# Fitting a nanobody to a Deinococcus receiver domain

Exposed leucines and phenylalanines favor a nonpolar cover, but charged side chains resist losing their water unless they receive polar partners. This site on the receiver domain REC from Deinococcus puts both kinds side by side, so a binder must cover one while accommodating the other. Every structure here is computed, and every effect comes from a model's rating of the interface rather than from measurement.

Target: MLPPPPTLSGTARRPLQVLLIDDNLADLLLAREAFAALGEQVGLTSYRSGGAALQALGQANAALPDVVLLDVNMPGLNGFEVLSTLKSDARLRPIPVVMLTTSGSREDVREAYARRANAYLLKSGDFGEFCADIRGFVQFWAGSELPH

Starting nanobody: DVQLVESGGGSVQAGGSLRLSCAASGKTSSIQVMGWFRQAPGKEREGVAAGVTSSGSTYYADSVKGRFTVSLDNAENTVYLQMNSLKPEDTALYYCAADVYGYRGNRGRNGFDYWGQGTQVTVSS

Folding the sequences together gives this model.
Amino acid sequence: MLPPPPTLSGTARRPLQVLLIDDNLADLLLAREAFAALGEQVGLTSYRSGGAALQALGQANAALPDVVLLDVNMPGLNGFEVLSTLKSDARLRPIPVVMLTTSGSREDVREAYARRANAYLLKSGDFGEFCADIRGFVQFWAGSELPH
Amino acid sequence: DVQLVESGGGSVQAGGSLRLSCAASGKTSSIQVMGWFRQAPGKEREGVAAGVTSSGSTYYADSVKGRFTVSLDNAENTVYLQMNSLKPEDTALYYCAADVYGYRGNRGRNGFDYWGQGTQVTVSS
């Protein structure tokens, strides 16, 4: 069970800023639906490629996310490469990275944590369960002390 | 057990418009996303526009925002793509696609479960 969320209804904190990186258009759209149901609790920015996401984050005045949700299986620059790039950059390294992916292989899980992922979540095969997972994700991270 | 049939492709001069249709049949009640992809010769297939069937939320590729409009008719299980201000670079084979979220088969890179045969759009200078 996740720690109790911060008092989101009573907090003065700004919405949690989430960066989602996932090349799968259907999954990205359904993730947007799940996040939209949380309203003003969360702001979502999404990219369909690791390259585009990294380019945006590389801008000197880029607004940094509070947490990154990152798919593993992407063409070109895959999720492990994106993860390593984020963790090798001193400015970006403090940002938590949570893998959100269909791959449940032990090798991929071990690889993600070896590359300093902060969590590894499987995409649920049921949309209702996926929405519950996103709610739990937002509640946990919104209650966390985060780098800025 | 979902079949997708596209129509509405053709040839048009730059600046013109076309409207694509895609009718779904079979077990359509489980479809959660419908959309359009395109592939030009020598290029990778790319997502153009899509809609979520339950909410009507939409996605557009940056290259088509403001020019293309996707719409869904859930009663007819049909997705449309209105393409305005067409450019020669819009020339491609356009595919309809549908996604059933609970189905996790080998969907490949673009992640949609079902695909149409494609309809050609040609935009001349």

Numbering is sequential along each chain and follows no antibody scheme. Initially, the binder's CDR1 loop meets target Leu30, while CDR2 lies along the helix bearing target Leu25, Leu29 and Glu33. CDR3 reaches both that helix and the region around target Phe127. Each mutant is made from, and compared with, the incumbent, the best design so far.

## N110Y + G111K

Predicted affinity is much lower, so the starting design stays. In CDR3, Asn110 and Gly111 only graze target Asn24 and Ala26. Larger side chains may crowd or reshape the loop, but the mutant cannot be placed reliably enough to tell.

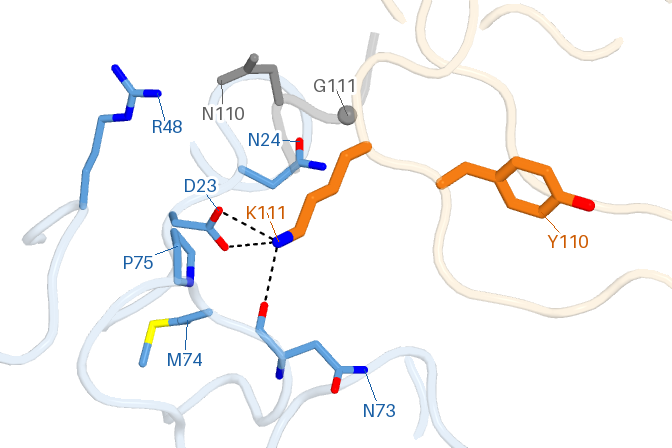
N110Y and G111K near target Asp23, Asn24 and Arg48, with old side chains gray, new ones orange and target residues blue. The close-ups each come from a single predicted structure, whose polar contacts are dashed; the discussion ignores those that don't recur across predictions.

## Q32M + G102S + N110D

Predicted affinity increases, and this mutant becomes the incumbent. In CDR1, Met32 keeps glutamine's contact with target Leu30 and adds Phe127, plausibly because a flexible nonpolar chain suits that hydrophobic pair. The substituted CDR3 positions remain marginal to the interface, although a contribution from them cannot be excluded.

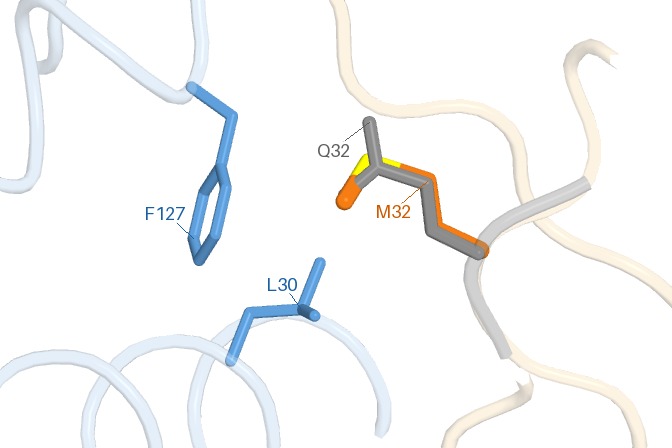
Q32M beside target Leu30 and Phe127.

## Y59D + Y101E

This pair lowers predicted affinity. Binder Tyr59 rests on target Leu25 and Leu29 and hydrogen-bonds to Arg48; aspartate trades Arg48 for a salt bridge to target Arg32. In CDR3, Tyr101 covers target Leu30, Phe127 and Phe130 and bonds to the Ser124 backbone. Glutamate loses these contacts and sits near target Asp126, where the negative charges probably repel. The binder also shifts position.

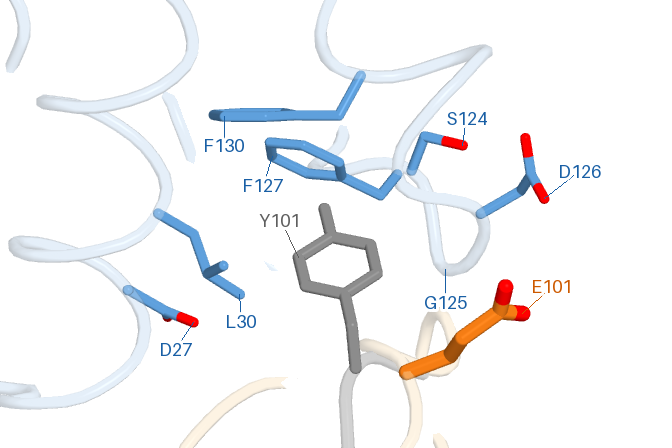
Y101E among target Leu30, Ser124, Asp126, Phe127 and Phe130.

## S55L + Y59D

Predicted affinity decreases sharply. In CDR2, Ser55 hydrogen-bonds to target Glu33, whereas leucine can only lean against it, perhaps shielding the charge from water without compensation. Binder Asp59 again exchanges target Arg48 for Arg32. Extra packing by binder Val52 on target Leu29 and Leu30 does not rescue the mutant.

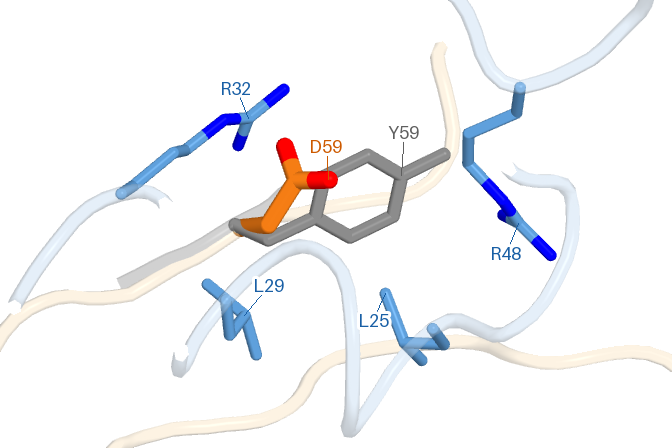
Y59D with target Leu25, Leu29, Arg32 and Arg48.

## S57I + T58S

Predicted affinity is higher, and both CDR2 substitutions are carried forward. Ile57 gives up serine's hydrogen bond to target Glu33 and lies against target Arg32, whose long carbon stem can accept nonpolar contact. Binder Ser58 makes faint contact where threonine has no steady partner. Meanwhile, binder Val52 gains target Leu29 and binder Ser54 bonds to Glu33, which may compensate for the lost hydroxyl.

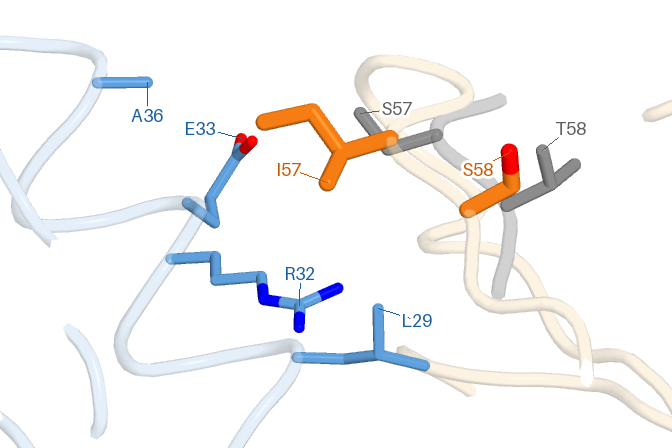
S57I and T58S beside target Leu29, Arg32, Glu33 and Ala36.

## A50V + Y101N + F112V

The mutant has far lower predicted affinity. In the incumbent, Ala50 and Phe112 cover target Leu25, and Tyr101 covers the target's Phe127 patch. Removing both aromatic rings plausibly strips away important packing, but the mutant's placement is too uncertain to reveal its contacts.

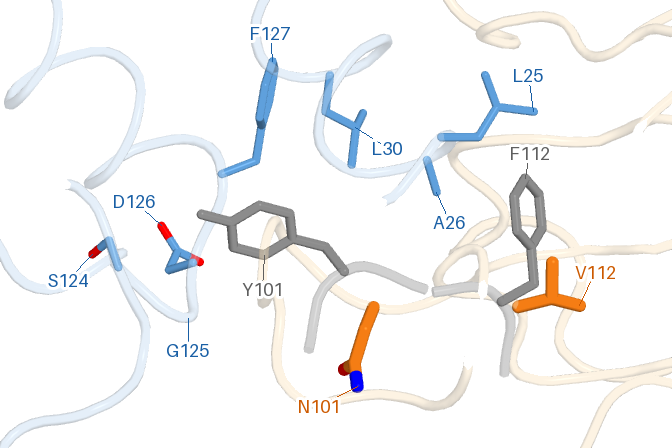
Y101N and F112V with target Leu25, Ala26, Leu30 and Phe127.

## V52I + Y103A

Predicted affinity decreases. Binder Ile52 meets the same target residues as valine, Leu29, Leu30 and Glu33, so its extra carbon finds no new partner. In CDR3, Ala103 keeps target Lys123 but loses tyrosine's contact with Thr102 and hydrogen bond to Asp27. Binder Ser54 and Ile57 also release target Glu33 and Arg32, respectively, so either loop could be responsible.

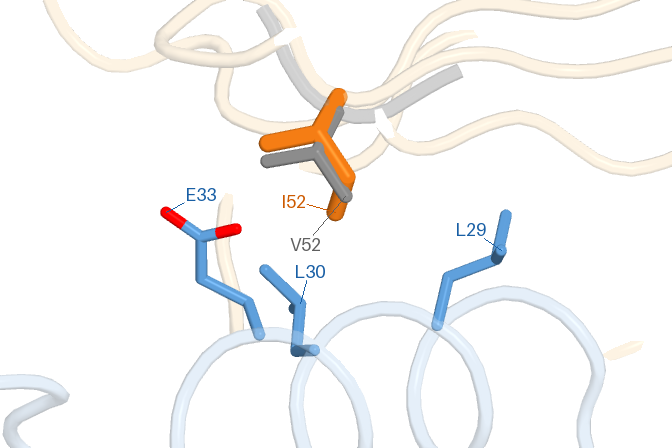
V52I against target Leu29, Leu30 and Glu33.

## V52L + Y101R + G111S

A large decrease in predicted affinity follows. Binder Leu52 retains valine's partners, and Ser111 gains a backbone hydrogen bond with target Asn24. Binder Arg101, however, only skims the surface that tyrosine covers. A flexible, charged chain is probably a poor replacement for a flat ring against target Leu30 and Phe127.

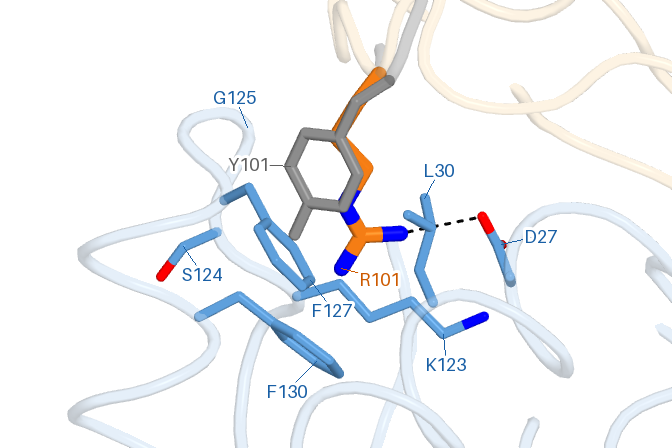
Y101R near target Leu30, Ser124, Gly125, Phe127 and Phe130.

## S55K + Y59W

Here predicted affinity is much lower. Binder Trp59 preserves tyrosine's packing partners but loses the hydrogen bond to target Arg48. Binder Lys55 touches target Glu33 without serine's hydrogen bond, and binder Val52 loses contact with that glutamate. No salt bridge appears: opposite charges also need suitable geometry to pair.

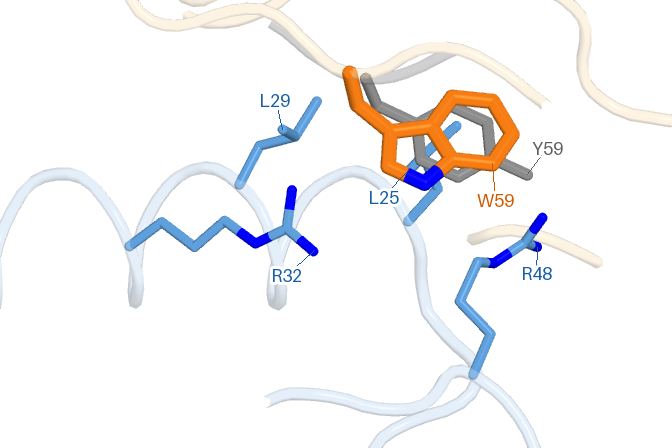
Y59W beside target Leu25, Leu29, Arg32 and Arg48.

## M32Y + S55K

Predicted affinity decreases steeply. In CDR1, Tyr32 meets target Leu30 and Phe127 just as methionine does. Binder Lys55 again forfeits the bond to target Glu33, while binder Ile57 and Tyr59 lose packing on target Arg32 and Arg48. The recurring S55K substitution is the likelier cause, leaving the effect of Tyr32 unresolved.

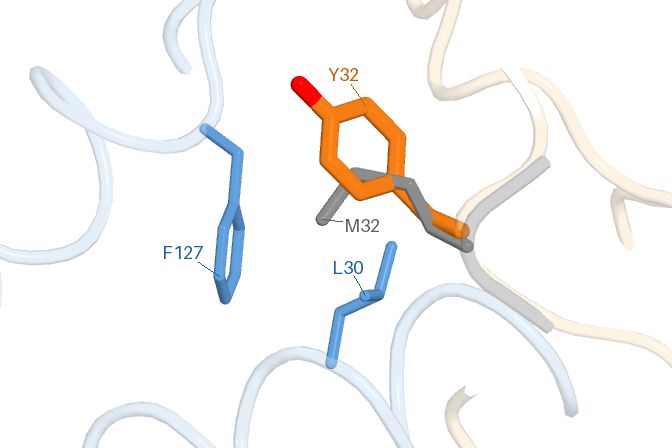
M32Y against target Leu30 and Phe127.

## Y59L + R107N

These substitutions give lower predicted affinity. Binder Leu59 nestles against target Leu25, Leu28, Leu29 and Arg32 but lacks tyrosine's bond to Arg48. In CDR3, Asn107 loses arginine's salt bridge to target Asp27. The new packing apparently cannot repay the combined polar losses.

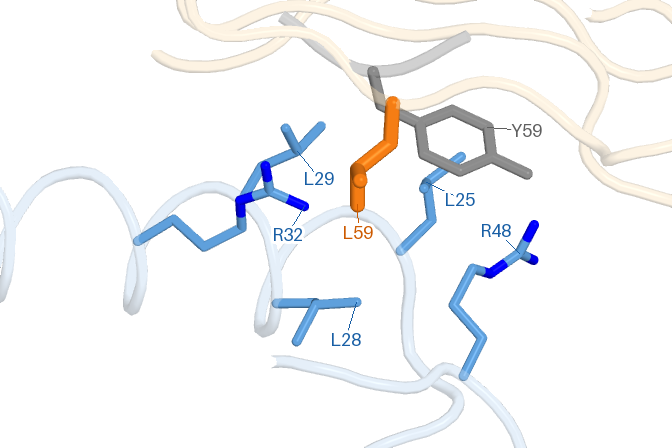
Y59L among target Leu25, Leu28, Leu29, Arg32 and Arg48.

## S54Y + D110F

Predicted affinity is far lower than the incumbent's. Binder Tyr54 lies against target Glu33 and Phe127 but drops serine's hydrogen bond to the glutamate. Binder Phe110 gains a backbone bond with target Leu25, where aspartate makes only light contact. The lost Glu33 bond or the added bulk may outweigh these gains.

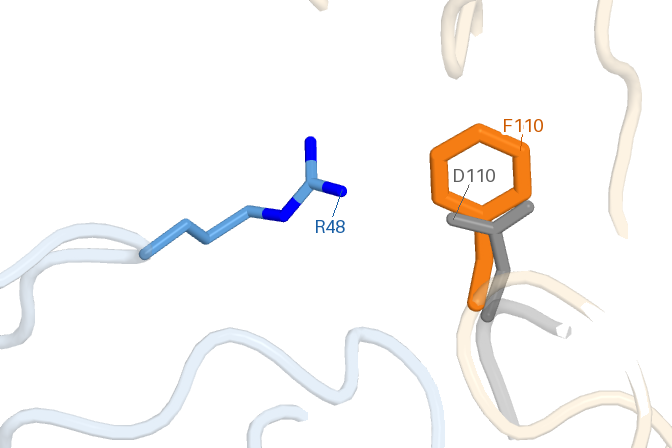
D110F near target Arg48.

## D99S + R109D

Predicted affinity increases, making this CDR3 mutant the incumbent. Direct contacts explain little: Ser99 touches target Ala26 less than aspartate does, and position 109 has no steady partner before or after. Binder Asp110, however, now settles against target Leu25 and bonds to its backbone, despite approaching the like charge of target Asp23. The benefit may come from a change in how the loop sits.

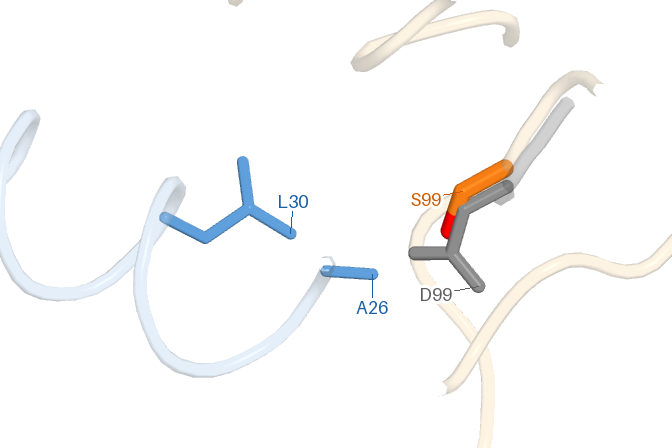
D99S beside target Ala26 and Leu30.

## Y59N + D110E + G111A

This combination lowers predicted affinity greatly. Binder Asn59 keeps target Leu25 and Leu29 but loses Arg48. Binder Asp110 has backbone bonds to target Leu25 and Ala26 and a salt bridge to Arg48; glutamate holds none of them despite its identical charge. Binder Ala111 presses more closely on target Asn24 than glycine does and may help displace the loop.

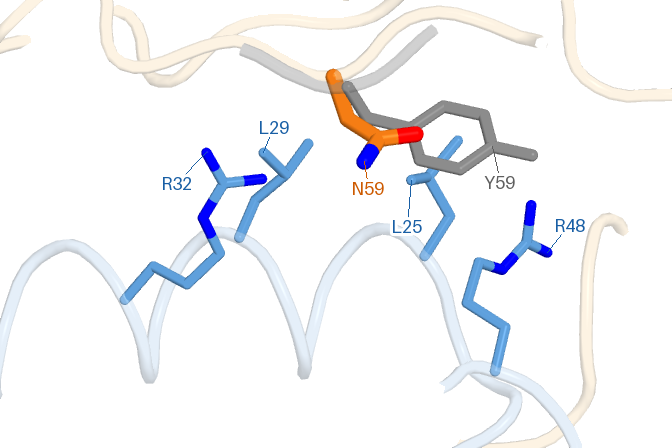
Y59N with target Leu25, Leu29, Arg32 and Arg48.

## A50M + R104K + F112D

Predicted affinity decreases by a wide margin. No dependable arrangement emerges, so any explanation is tentative. Binder Phe112 covers target Leu25 and Ala26, a nonpolar surface ill suited to aspartate. Methionine may overfill the space where binder Ala50 approaches target Leu25 and Leu29, while binder Arg104 has only a glancing contact with target Thr102 to lose.

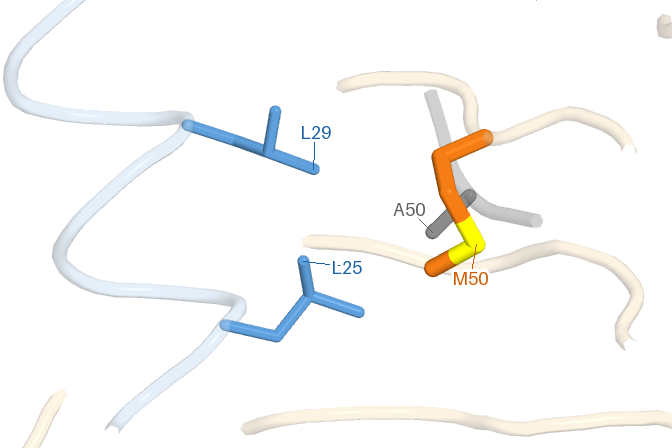
A50M near target Leu25 and Leu29.

## S99D + R104N

The result is lower predicted affinity. Restoring binder Asp99 restores packing on target Ala26, while Asn104 loses arginine's faint contact with target Thr102. Contacts even appear elsewhere, including a bond from binder Tyr103 to target Asp27, so they do not explain the decrease. A preference for Ser99 fits both directions of this exchange, though neither isolates it.

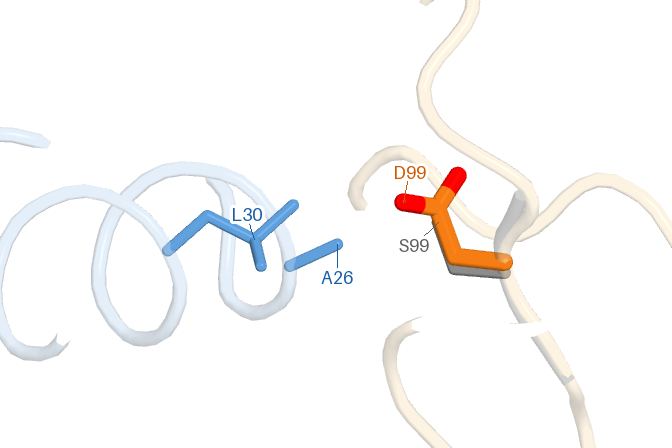
S99D beside target Ala26 and Leu30.

## Y101F + Y103V + G111A

Predicted affinity is lower. Binder Phe101 retains most of tyrosine's packing but, lacking the hydroxyl, loses the bond to the target Ser124 backbone. Binder Val103 exchanges a light touch on target Thr102 for packing on Ser124 and Gly125. Binder Ala111 stays peripheral, but its neighbor Asp110 releases target Leu25. Either loss could matter.

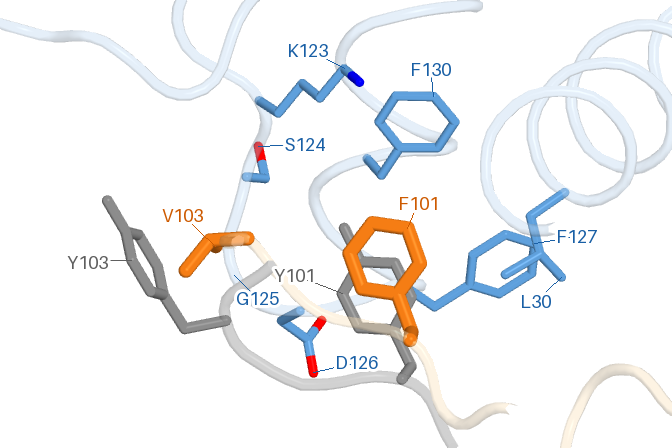
Y101F and Y103V with target Leu30, Ser124, Gly125 and Phe127.

## S54R + I57V + R107K

Predicted affinity decreases. In CDR2, Arg54 loses serine's bond to target Glu33, and the shorter Val57 keeps target Arg32 but no longer reaches Glu33. Where binder Arg107 brushes target Asn24, lysine forms a salt bridge to target Asp71, possibly offset by the nearby positive charge of target Lys123.

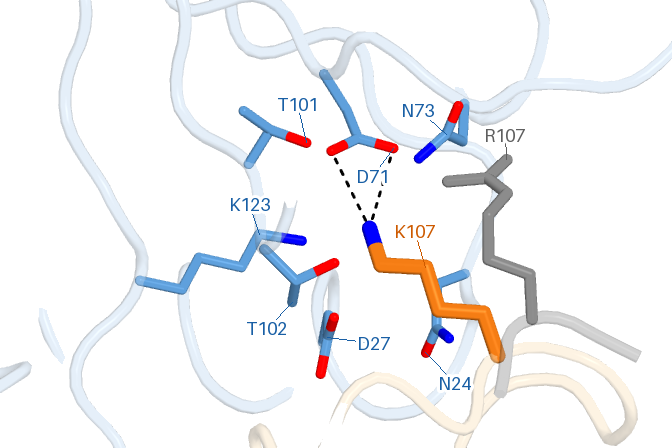
R107K near target Asn24, Asp71 and Lys123.

## The resulting design

The best design carries Q32M + S57I + T58S + D99S + G102S + R109D + N110D. Its predicted affinity is much higher than the starting nanobody's, and its interface is modelled with confidence.

Final sequence: DVQLVESGGGSVQAGGSLRLSCAASGKTSSIMVMGWFRQAPGKEREGVAAGVTSSGISYYADSVKGRFTVSLDNAENTVYLQMNSLKPEDTALYYCAASVYSYRGNRGDDGFDYWGQGTQVTVSS

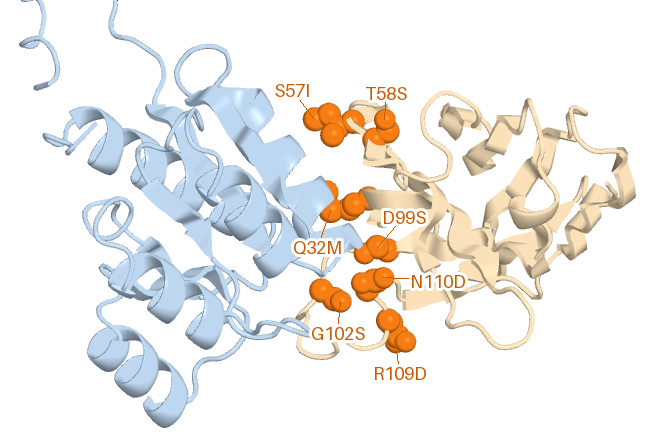
The final complex, with the target pale blue, the binder pale orange and side chains that differ from the start as orange spheres.

## What this target wants from a binder

The predictions favor aromatic cover for the hydrophobic patches, with hydrogen bonds at their edges. Binder Tyr101 spans target Leu30, Phe127 and Phe130 while bonding to the Ser124 backbone, and binder Tyr59 spans target Leu25 and Leu29 while bonding to Arg48. The binder's Phe112, Met32, Val33, Val52 and Ile57 supply further nonpolar packing.

Around target Glu33, the favored partners are small hydroxyl side chains at binder positions 54 and 55. In CDR3, the favored combination includes Ser99, Asp109, Asp110 and Gly111, with Asp110 pairing with target Arg48 and bonding to the backbone of target Leu25 and Ala26.

The predictions argue against bulk at binder positions 50, 54 and 55, against replacing Tyr59 or Gly111, and against charged or small residues at 101 and 112. A new salt bridge does not guarantee higher predicted affinity. Because every mutant combines substitutions, these preferences for individual positions remain inferences.